# Side-chain changes in a nanobody against a thioredoxin-like fold protein

The binder covered a helical stretch and neighbouring loops on a thioredoxin-like fold domain-containing protein from a marine sediment metagenome. All structures and binding outcomes were computed, not measured in the laboratory.

Target sequence: MAIQEKFDECYSIEDNQKALACLKEMVKHSSGSCRPKLVLLTQKNCVPCSEEKTLRKPDIASGVIQEVNIDSSEGLEIIAKNGIDNVPALLFLDCNNNLINPSV

Starting nanobody, numbered sequentially along the chain: EVQLVESGGGLVQTGDSLRLSCAASGSVLSDNLVAWFRQAPGKQRELVARVDPDDDLLYADFAKVRFTISRDTAKQTVYLQMSSLRPEDTAVYYCAVNYDNRFYWGQGTQVTVSS

In silico complex, binder last:
């Protein structure tokens, strides 16, 4: 099943916690050189970022969610490509750091 | 409200230099991440250079030798000094600041480099 089709299935789930669990399973079971990823954008000295990192700590520790600091070149690339205005932000991205959007 | 205004763009020849300026309203450029981005026709916006809150610098590979970012907190202005300009540097150049967990963007200034 293509990444877009699987994403659309996860996105259609009404329960936000179940939808996120669906996306985490996509990340865990992806293979190849170009895999989708869940990214948590954060910055230093940011109370909401610290709260989100605490909430997501098991997923960050396992690598299912990748924490990316906006000070880094990758973080700024994600900001620029996708028009991200606020941190923290939890994003589902392709391997080129483009947001994967629902096909509808 | 944070407002950023870029200036200094224009039409130049290959090999020329330009200095871009980004003026900020208020004291938002002290101790905050400030960056220059560019967007060429038909391409995604990309990082050129940034200065982080600790004044550490980061440059994209294409900019490392030819471009210099600096900020003047007294004037609340950030600069991008560009040298040895090439046609592929043709783009709209944007400044941005991350203030209070939000990115603010200027309107952009056009740089056009003719061969």
């Amino acid at each position: 099943m293509a990444i877009q089709e699987k994403f659309d299935e996860c996105y259609s789930i009404e329960d936000n916690q179940k939808a996120l669990a669906c996306l985490k399973e996509m990340v865990k079971h992806s293979s190849g050189s170009c895999r989708p990823k869940l990214v948590l954008l954060t910055q230093k000295n940011c109370v909401p970022c610290s709260e989100e990192k605490t909430l997501r700590k098991p997923d960050i520790a396992s690598g299912v969610i990748q924490e990316v600091n906006i000070d880094s070149s990758e973080g700024l690339e994600i900001i620029a490509k996708n028009g991200i205005d606020n941190v923290p932000a939890l994003l589902f991205l392709d391997c080129n750091n483009n947001l994967i959007n629902p096909s509808v | 409200e944070v407002q950023l205004v870029e200036s200094g763009g224009g039409l130049v020849q290959t090999g020329d230099s330009l200095r871009l300026s980004c003026a900020a309203s208020g004291s938002v450029l002290s101790d905050n991440l400030v960056a220059w981005f560019r967007q060429a026709p038909g391409k995604q916006r990309e990082l050129v250079a940034r200065v982080d809150p600790d004044d550490d610098l980061l440059y994209a590979d294409f900019a490392k030798v030819r471009f210099t970012i600096s900020r003047d907190t007294a004037k609340q202005t950030v600069y991008l000094q560009m040298s040895s300009l090439r046609p592929e540097d043709t783009a709209v150049y944007y400044c941005a600041v991350n203030y209070d967990n939000r990115f603010y963007w200027g309107q952009g200034t056009q740089v056009t480099v003719s061969s």

On the target, helical Leu76, Ile79 and Ala80 formed a hydrophobic patch with Ile70, bordered by Gln43, Asp71 and the loop containing Asp85 and Val87. The binder met this surface with its framework and all three CDR loops. Each variant was built on, and compared with, the best design so far, termed the incumbent.

## 1. Leu58Phe/Phe103Leu

Predicted binding was far weaker than for the starting design. The binder's Leu58 in CDR2 had rested against target Ser73, while its Phe103 in CDR3 had covered target Ile70, Leu76 and Ile79. No reliable complex emerged, and neither change could be singled out.

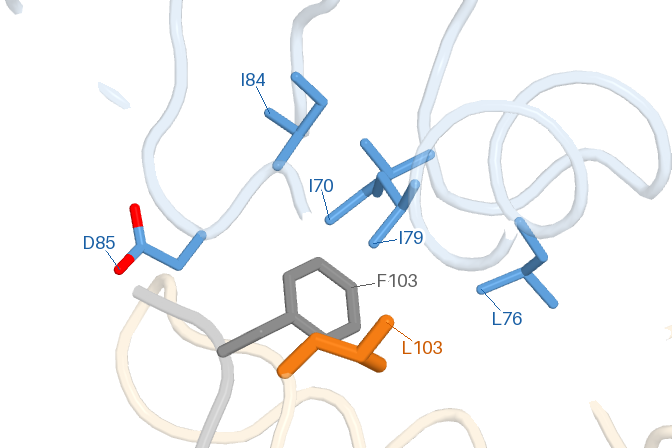
Phe103Leu near target Ile70, Leu76 and Ile79, with the old side chain gray, the new one orange and target residues blue. Here and below, any dashes link polar atoms that lie close in one sampled model; only those that persist from model to model count as bonds in the text.

## 2. Arg50Asn

This CDR2 change was predicted to be highly detrimental, leaving the binder's placement uncertain. Its Arg50 had hydrogen-bonded to the backbone of target Asp71 and lain against Leu76. The shorter, uncharged asparagine probably could not replace that anchor in these surroundings.

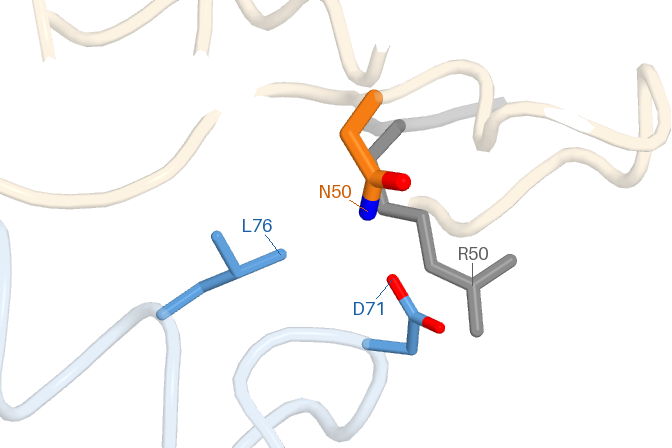
Arg50Asn with target Asp71 and Leu76.

## 3. Asp100Gly

When Asp100Gly was introduced, predicted binding improved, and the variant became the incumbent. Neither residue at this CDR3 position touched the target consistently, so contacts did not explain the gain. Added loop flexibility or removal of a negative charge may have helped.

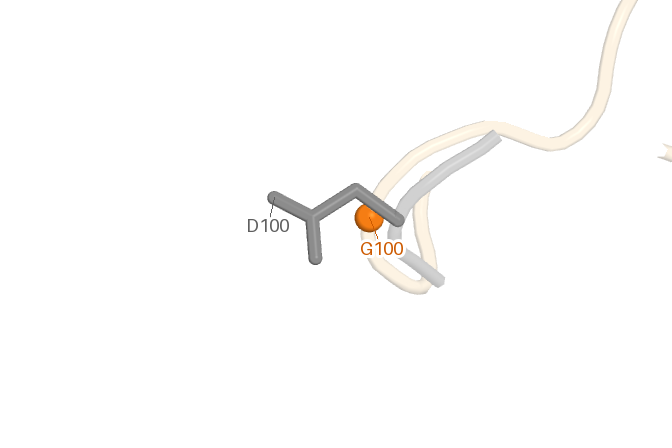
Asp100Gly, with no target residue close enough to be drawn.

## 4. Asn101Phe

With Asn101Phe in CDR3, the modelled binder engaged the target less well than the incumbent. Phenylalanine kept the backbone hydrogen bond to target Val87 and touched Gln43, Cys46 and Pro48, but lost asparagine's hydrogen bond to Gln43. The added nonpolar contact apparently did not compensate at this partly polar edge.

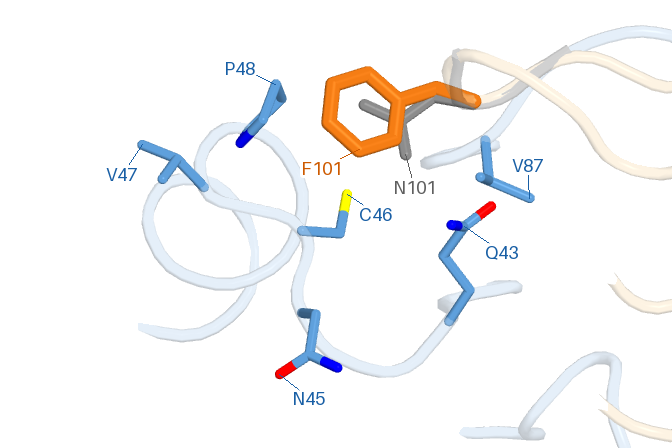
Asn101Phe beside target Gln43, Cys46, Pro48 and Val87.

## 5. Leu33Glu/Leu58Pro/Asn98Ser/Phe103Ile

These changes brought a large predicted loss, with no dependable binding arrangement. They disturbed the binder's contacts with target Asp71 (from Leu33 in CDR1), Ser73 (Leu58), Gln43 (Asn98 in CDR3) and Ile79 (Phe103). Glutamate might have been repelled by Asp71, and proline might have distorted CDR2, but neither effect was isolated.

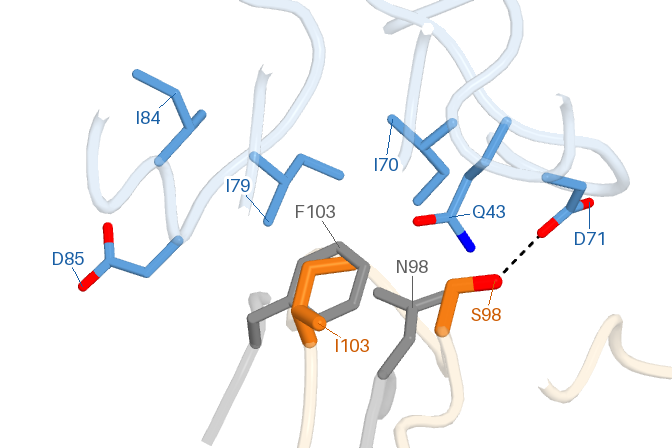
Phe103Ile and Asn98Ser with target Gln43, Ile70, Ile79 and Asp85.

## 6. Pro53Arg/Asn101Val

This variant was predicted to perform far worse than the incumbent and could not be placed reliably. The binder's Pro53 in CDR2 had only grazed target Asp71. Valine at 101 lacked a polar group for target Gln43, although the arginine could also have contributed.

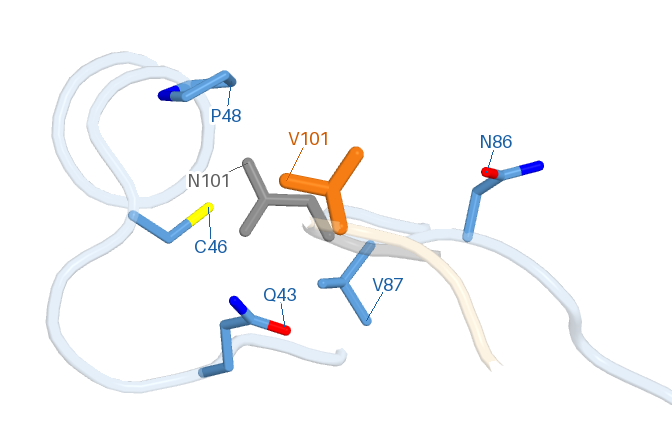
Asn101Val near target Gln43, Cys46 and Val87.

## 7. Phe103Ala

The binder was expected to hold the target far more loosely, and no convincing complex formed. Its Phe103 had contacted target Ile70, Ile79 and Asp85. Alanine could in principle keep the backbone hydrogen bond to Asp85, so the loss suggested a need for hydrophobic bulk here.

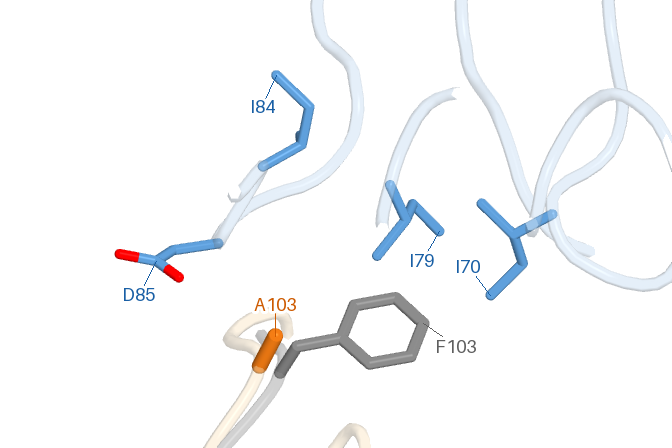
Phe103Ala with target Ile70, Ile79, Ile84 and Asp85, the variant laid onto the earlier design's pose.

## 8. Pro53Arg/Asn101Trp

This pair was predicted to be detrimental. The binder's Arg53 merely brushed target Gln43. Its Trp101 spread across target Gln43, Asn45, Cys46 and Pro48 and kept the backbone bond to Val87, but lost the hydrogen bond to Gln43. As with phenylalanine, broader contact brought no evident benefit.

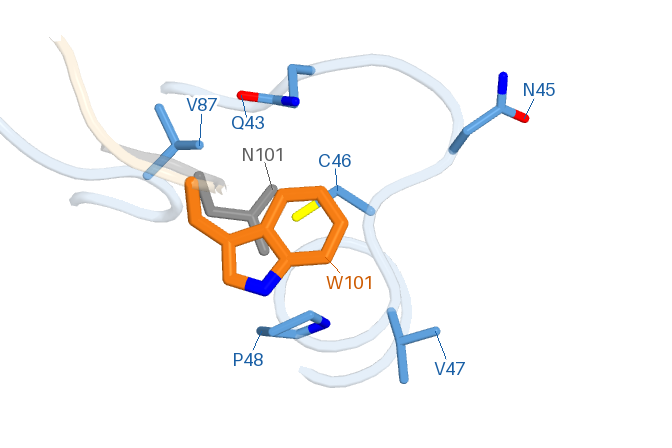
Asn101Trp with target Gln43, Asn45, Cys46 and Pro48.

## 9. Leu33Ile/Arg50Ser/Asn98Val/Asn101Arg

Predicted binding declined sharply, and the binder's position was unresolved. The changes replaced its Leu33 and Arg50, both beside target Asp71, and both asparagines that had hydrogen-bonded to target Gln43. Losing several polar anchors together was a plausible cause.

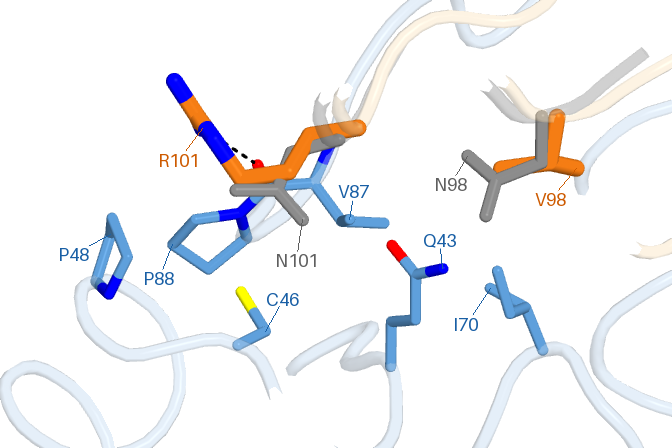
Asn101Arg and Asn98Val near target Gln43, Ile70 and Val87.

## 10. Asn98Leu/Asn101His

This variant was predicted to engage the target about as well as the incumbent, which was retained. The binder's Leu98 touched target Gln43 but lost the hydrogen bond to it and the contact with Ile70. Its His101 preserved the hydrogen bonds to target Gln43 and Val87 and reached Pro48, suggesting that a polar ring could stand in for asparagine.

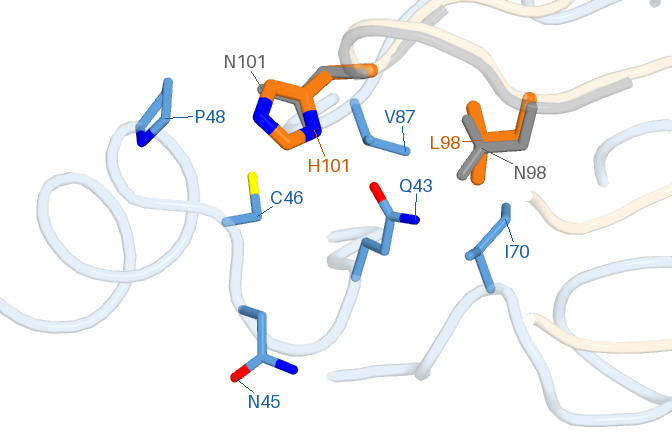
Asn101His and Asn98Leu with target Gln43, Pro48, Ile70 and Val87.

## 11. Pro53Asn/Phe103Ile

The pair gave a predicted gain and was carried forward. The binder's Asn53 only skimmed target Lys44. Its Ile103 exchanged target Ile70 for Ile84 while keeping contact with Ile79 and the backbone bond to Asp85, and framework Phe37 gained contact with target Ile79. The branched side chain may have fitted this patch better, though its contribution was not isolated.

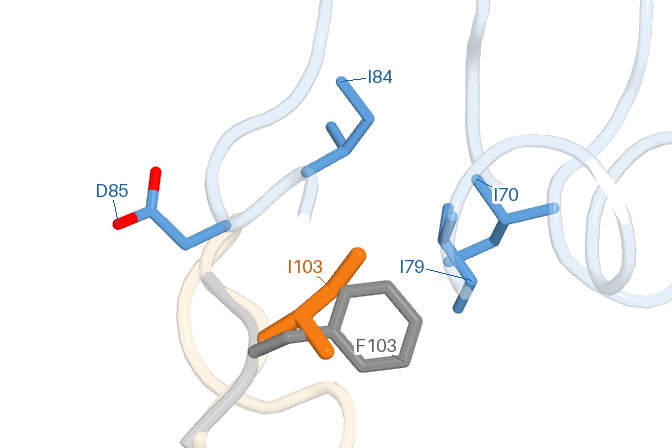
Phe103Ile among target Ile70, Ile79, Ile84 and Asp85.

## 12. Leu33Met/Ala35Phe/Leu58Asn/Asn101Leu

This variant performed far worse in prediction, yielding no trustworthy complex. The binder's Ala35 in CDR1 had made no lasting target contact, and phenylalanine there may have crowded its neighbours. The other changes altered side chains facing target Asp71, Ser73 and Gln43, so the cause remained open.

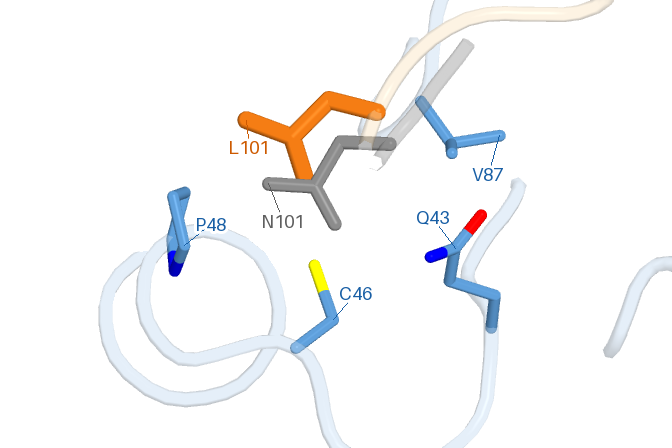
Asn101Leu near target Gln43, Cys46, Pro48 and Val87.

## 13. Asn101Ala/Ile103Phe

Binding was predicted to be much looser than the incumbent's. Both backbone hydrogen bonds survived, but the binder's Ala101 could not bond to target Gln43. Its restored Phe103 touched target Ile70 and Leu76 in place of Ile84, and its Phe37 lost target Ile79. Backbone pairing alone was apparently insufficient.

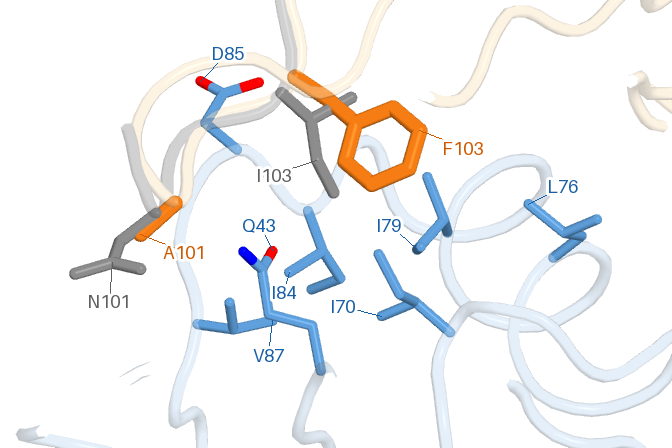
Ile103Phe and Asn101Ala with target Gln43, Ile70, Leu76, Ile79 and Val87.

## 14. Tyr99Asp

This CDR3 change was predicted to be strongly detrimental, with no credible placement of the binder. Its Tyr99 had made no persistent target contact, leaving the loss unexplained by the interface. The ring may have supported the loop's shape, or the new charge may have been unfavourable.

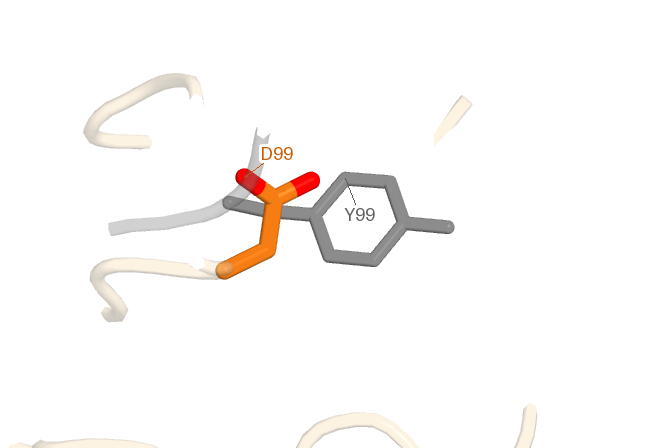
Tyr99Asp, with no target residue near enough to be shown.

## 15. Leu33Phe/Asp52Ser

With these changes, predicted binding improved, giving a new incumbent. The binder's Phe33 extended beyond target Asp71 to Ile70, Leu76 and Ile79, and its Asn101 regained target Cys46. In CDR2, Ser52 removed a negative charge that had sat close to target Asp71. Fuller hydrophobic coverage, reduced repulsion or both could have accounted for the gain.

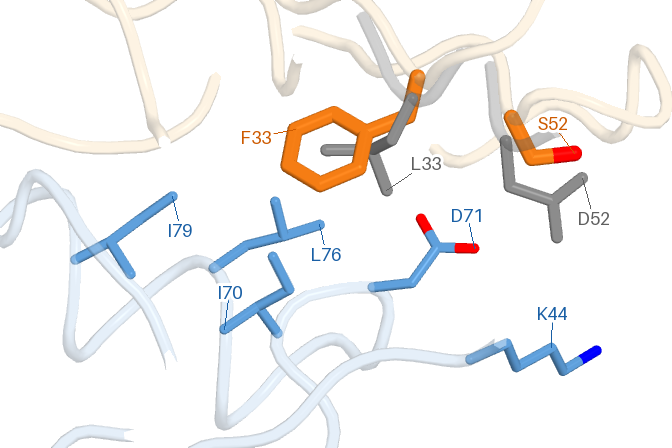
Leu33Phe and Asp52Ser with target Ile70, Asp71, Leu76 and Ile79.

## 16. Leu29Phe/Phe33Gln/Arg50Asn/Asn98Val

This variant was predicted to engage the target better and replaced the incumbent. The binder's Gln33 gave up target Leu76 and Ile79 but hydrogen-bonded to the backbone of Ile70. Its Asn50 kept target Leu76 while losing arginine's hydrogen bond and salt bridge to Asp71. Its Val98 stayed against target Ile70, and position 29 in CDR1 still made no regular contact.

Both hydrogen bonds to target Gln43 disappeared, while the binder's Asn101 gained target Pro48 and its framework Trp105 gained Gly83. Since Arg50Asn alone had been very harmful earlier, its effect appeared to depend on context, with Gln33 perhaps supplying a substitute anchor.

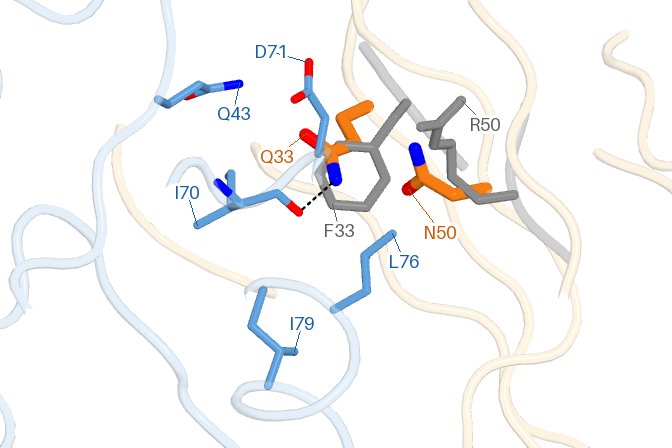
Phe33Gln and Arg50Asn with target Ile70, Asp71 and Leu76.

## 17. Leu58Phe

Leu58Phe caused a large predicted loss. The binder's new ring touched target Leu76 as well as Ser73, but its framework Arg45 lost a hydrogen bond to the backbone of target Ala80. The bulkier side chain may have shifted the binder along the helix.

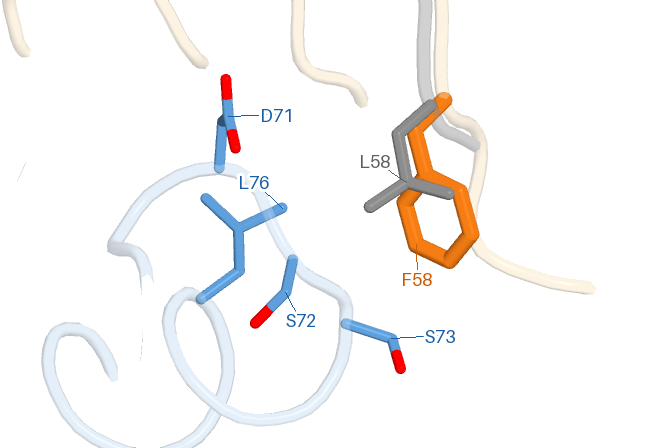
Leu58Phe beside target Ser73 and Leu76.

## Final design and target preferences

Variant 16 was the best overall, with a confidently modelled interface and far better predicted binding than the start. It carried Leu29Phe/Leu33Gln/Arg50Asn/Asp52Ser/Pro53Asn/Asn98Val/Asp100Gly/Phe103Ile.

Final sequence: EVQLVESGGGLVQTGDSLRLSCAASGSVFSDNQVAWFRQAPGKQRELVANVSNDDDLLYADFAKVRFTISRDTAKQTVYLQMSSLRPEDTAVYYCAVVYGNRIYWGQGTQVTVSS

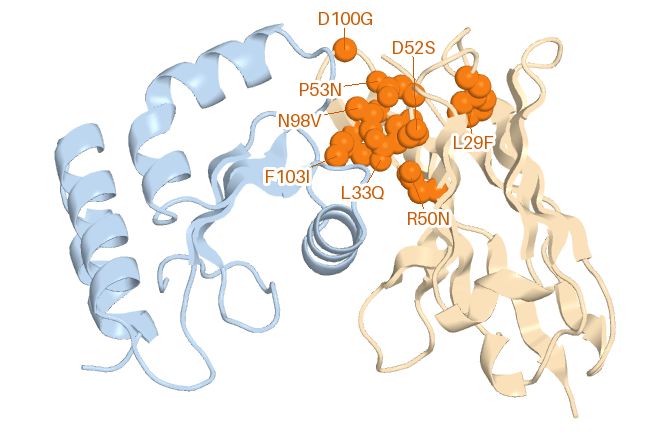
The final complex, with the target pale blue, the binder pale orange and side chains that differ from the start as orange spheres.

The predictions favoured hydrophobic coverage of target Ile70, Leu76, Ile79, Ala80 and Ile84, supplied by the binder's Phe37, Leu47, Val98, Ile103 and Trp105. Binder position 103 needed more bulk than alanine, and position 58 did best with leucine against target Ser73. The binder's backbone at 101 and 103 paired with target Val87 and Asp85, while its Arg45 and Trp105 bonded to the target backbone at Ala80 and Ile84.

At the polar edges, the predictions favoured asparagine or possibly histidine at binder position 101, even though the bond to target Gln43 proved dispensable. They also favoured a donor to the target backbone at Ile70 or Asp71, from the binder's Gln33 or Arg50. The changes to avoid in the binder were acidic side chains near target Asp71 or at 99 and 100, nonpolar replacements at 101, phenylalanine at 58, and removal of Arg50 without another anchor. Because many changes were tested only in combination, several of these preferences remained inferences.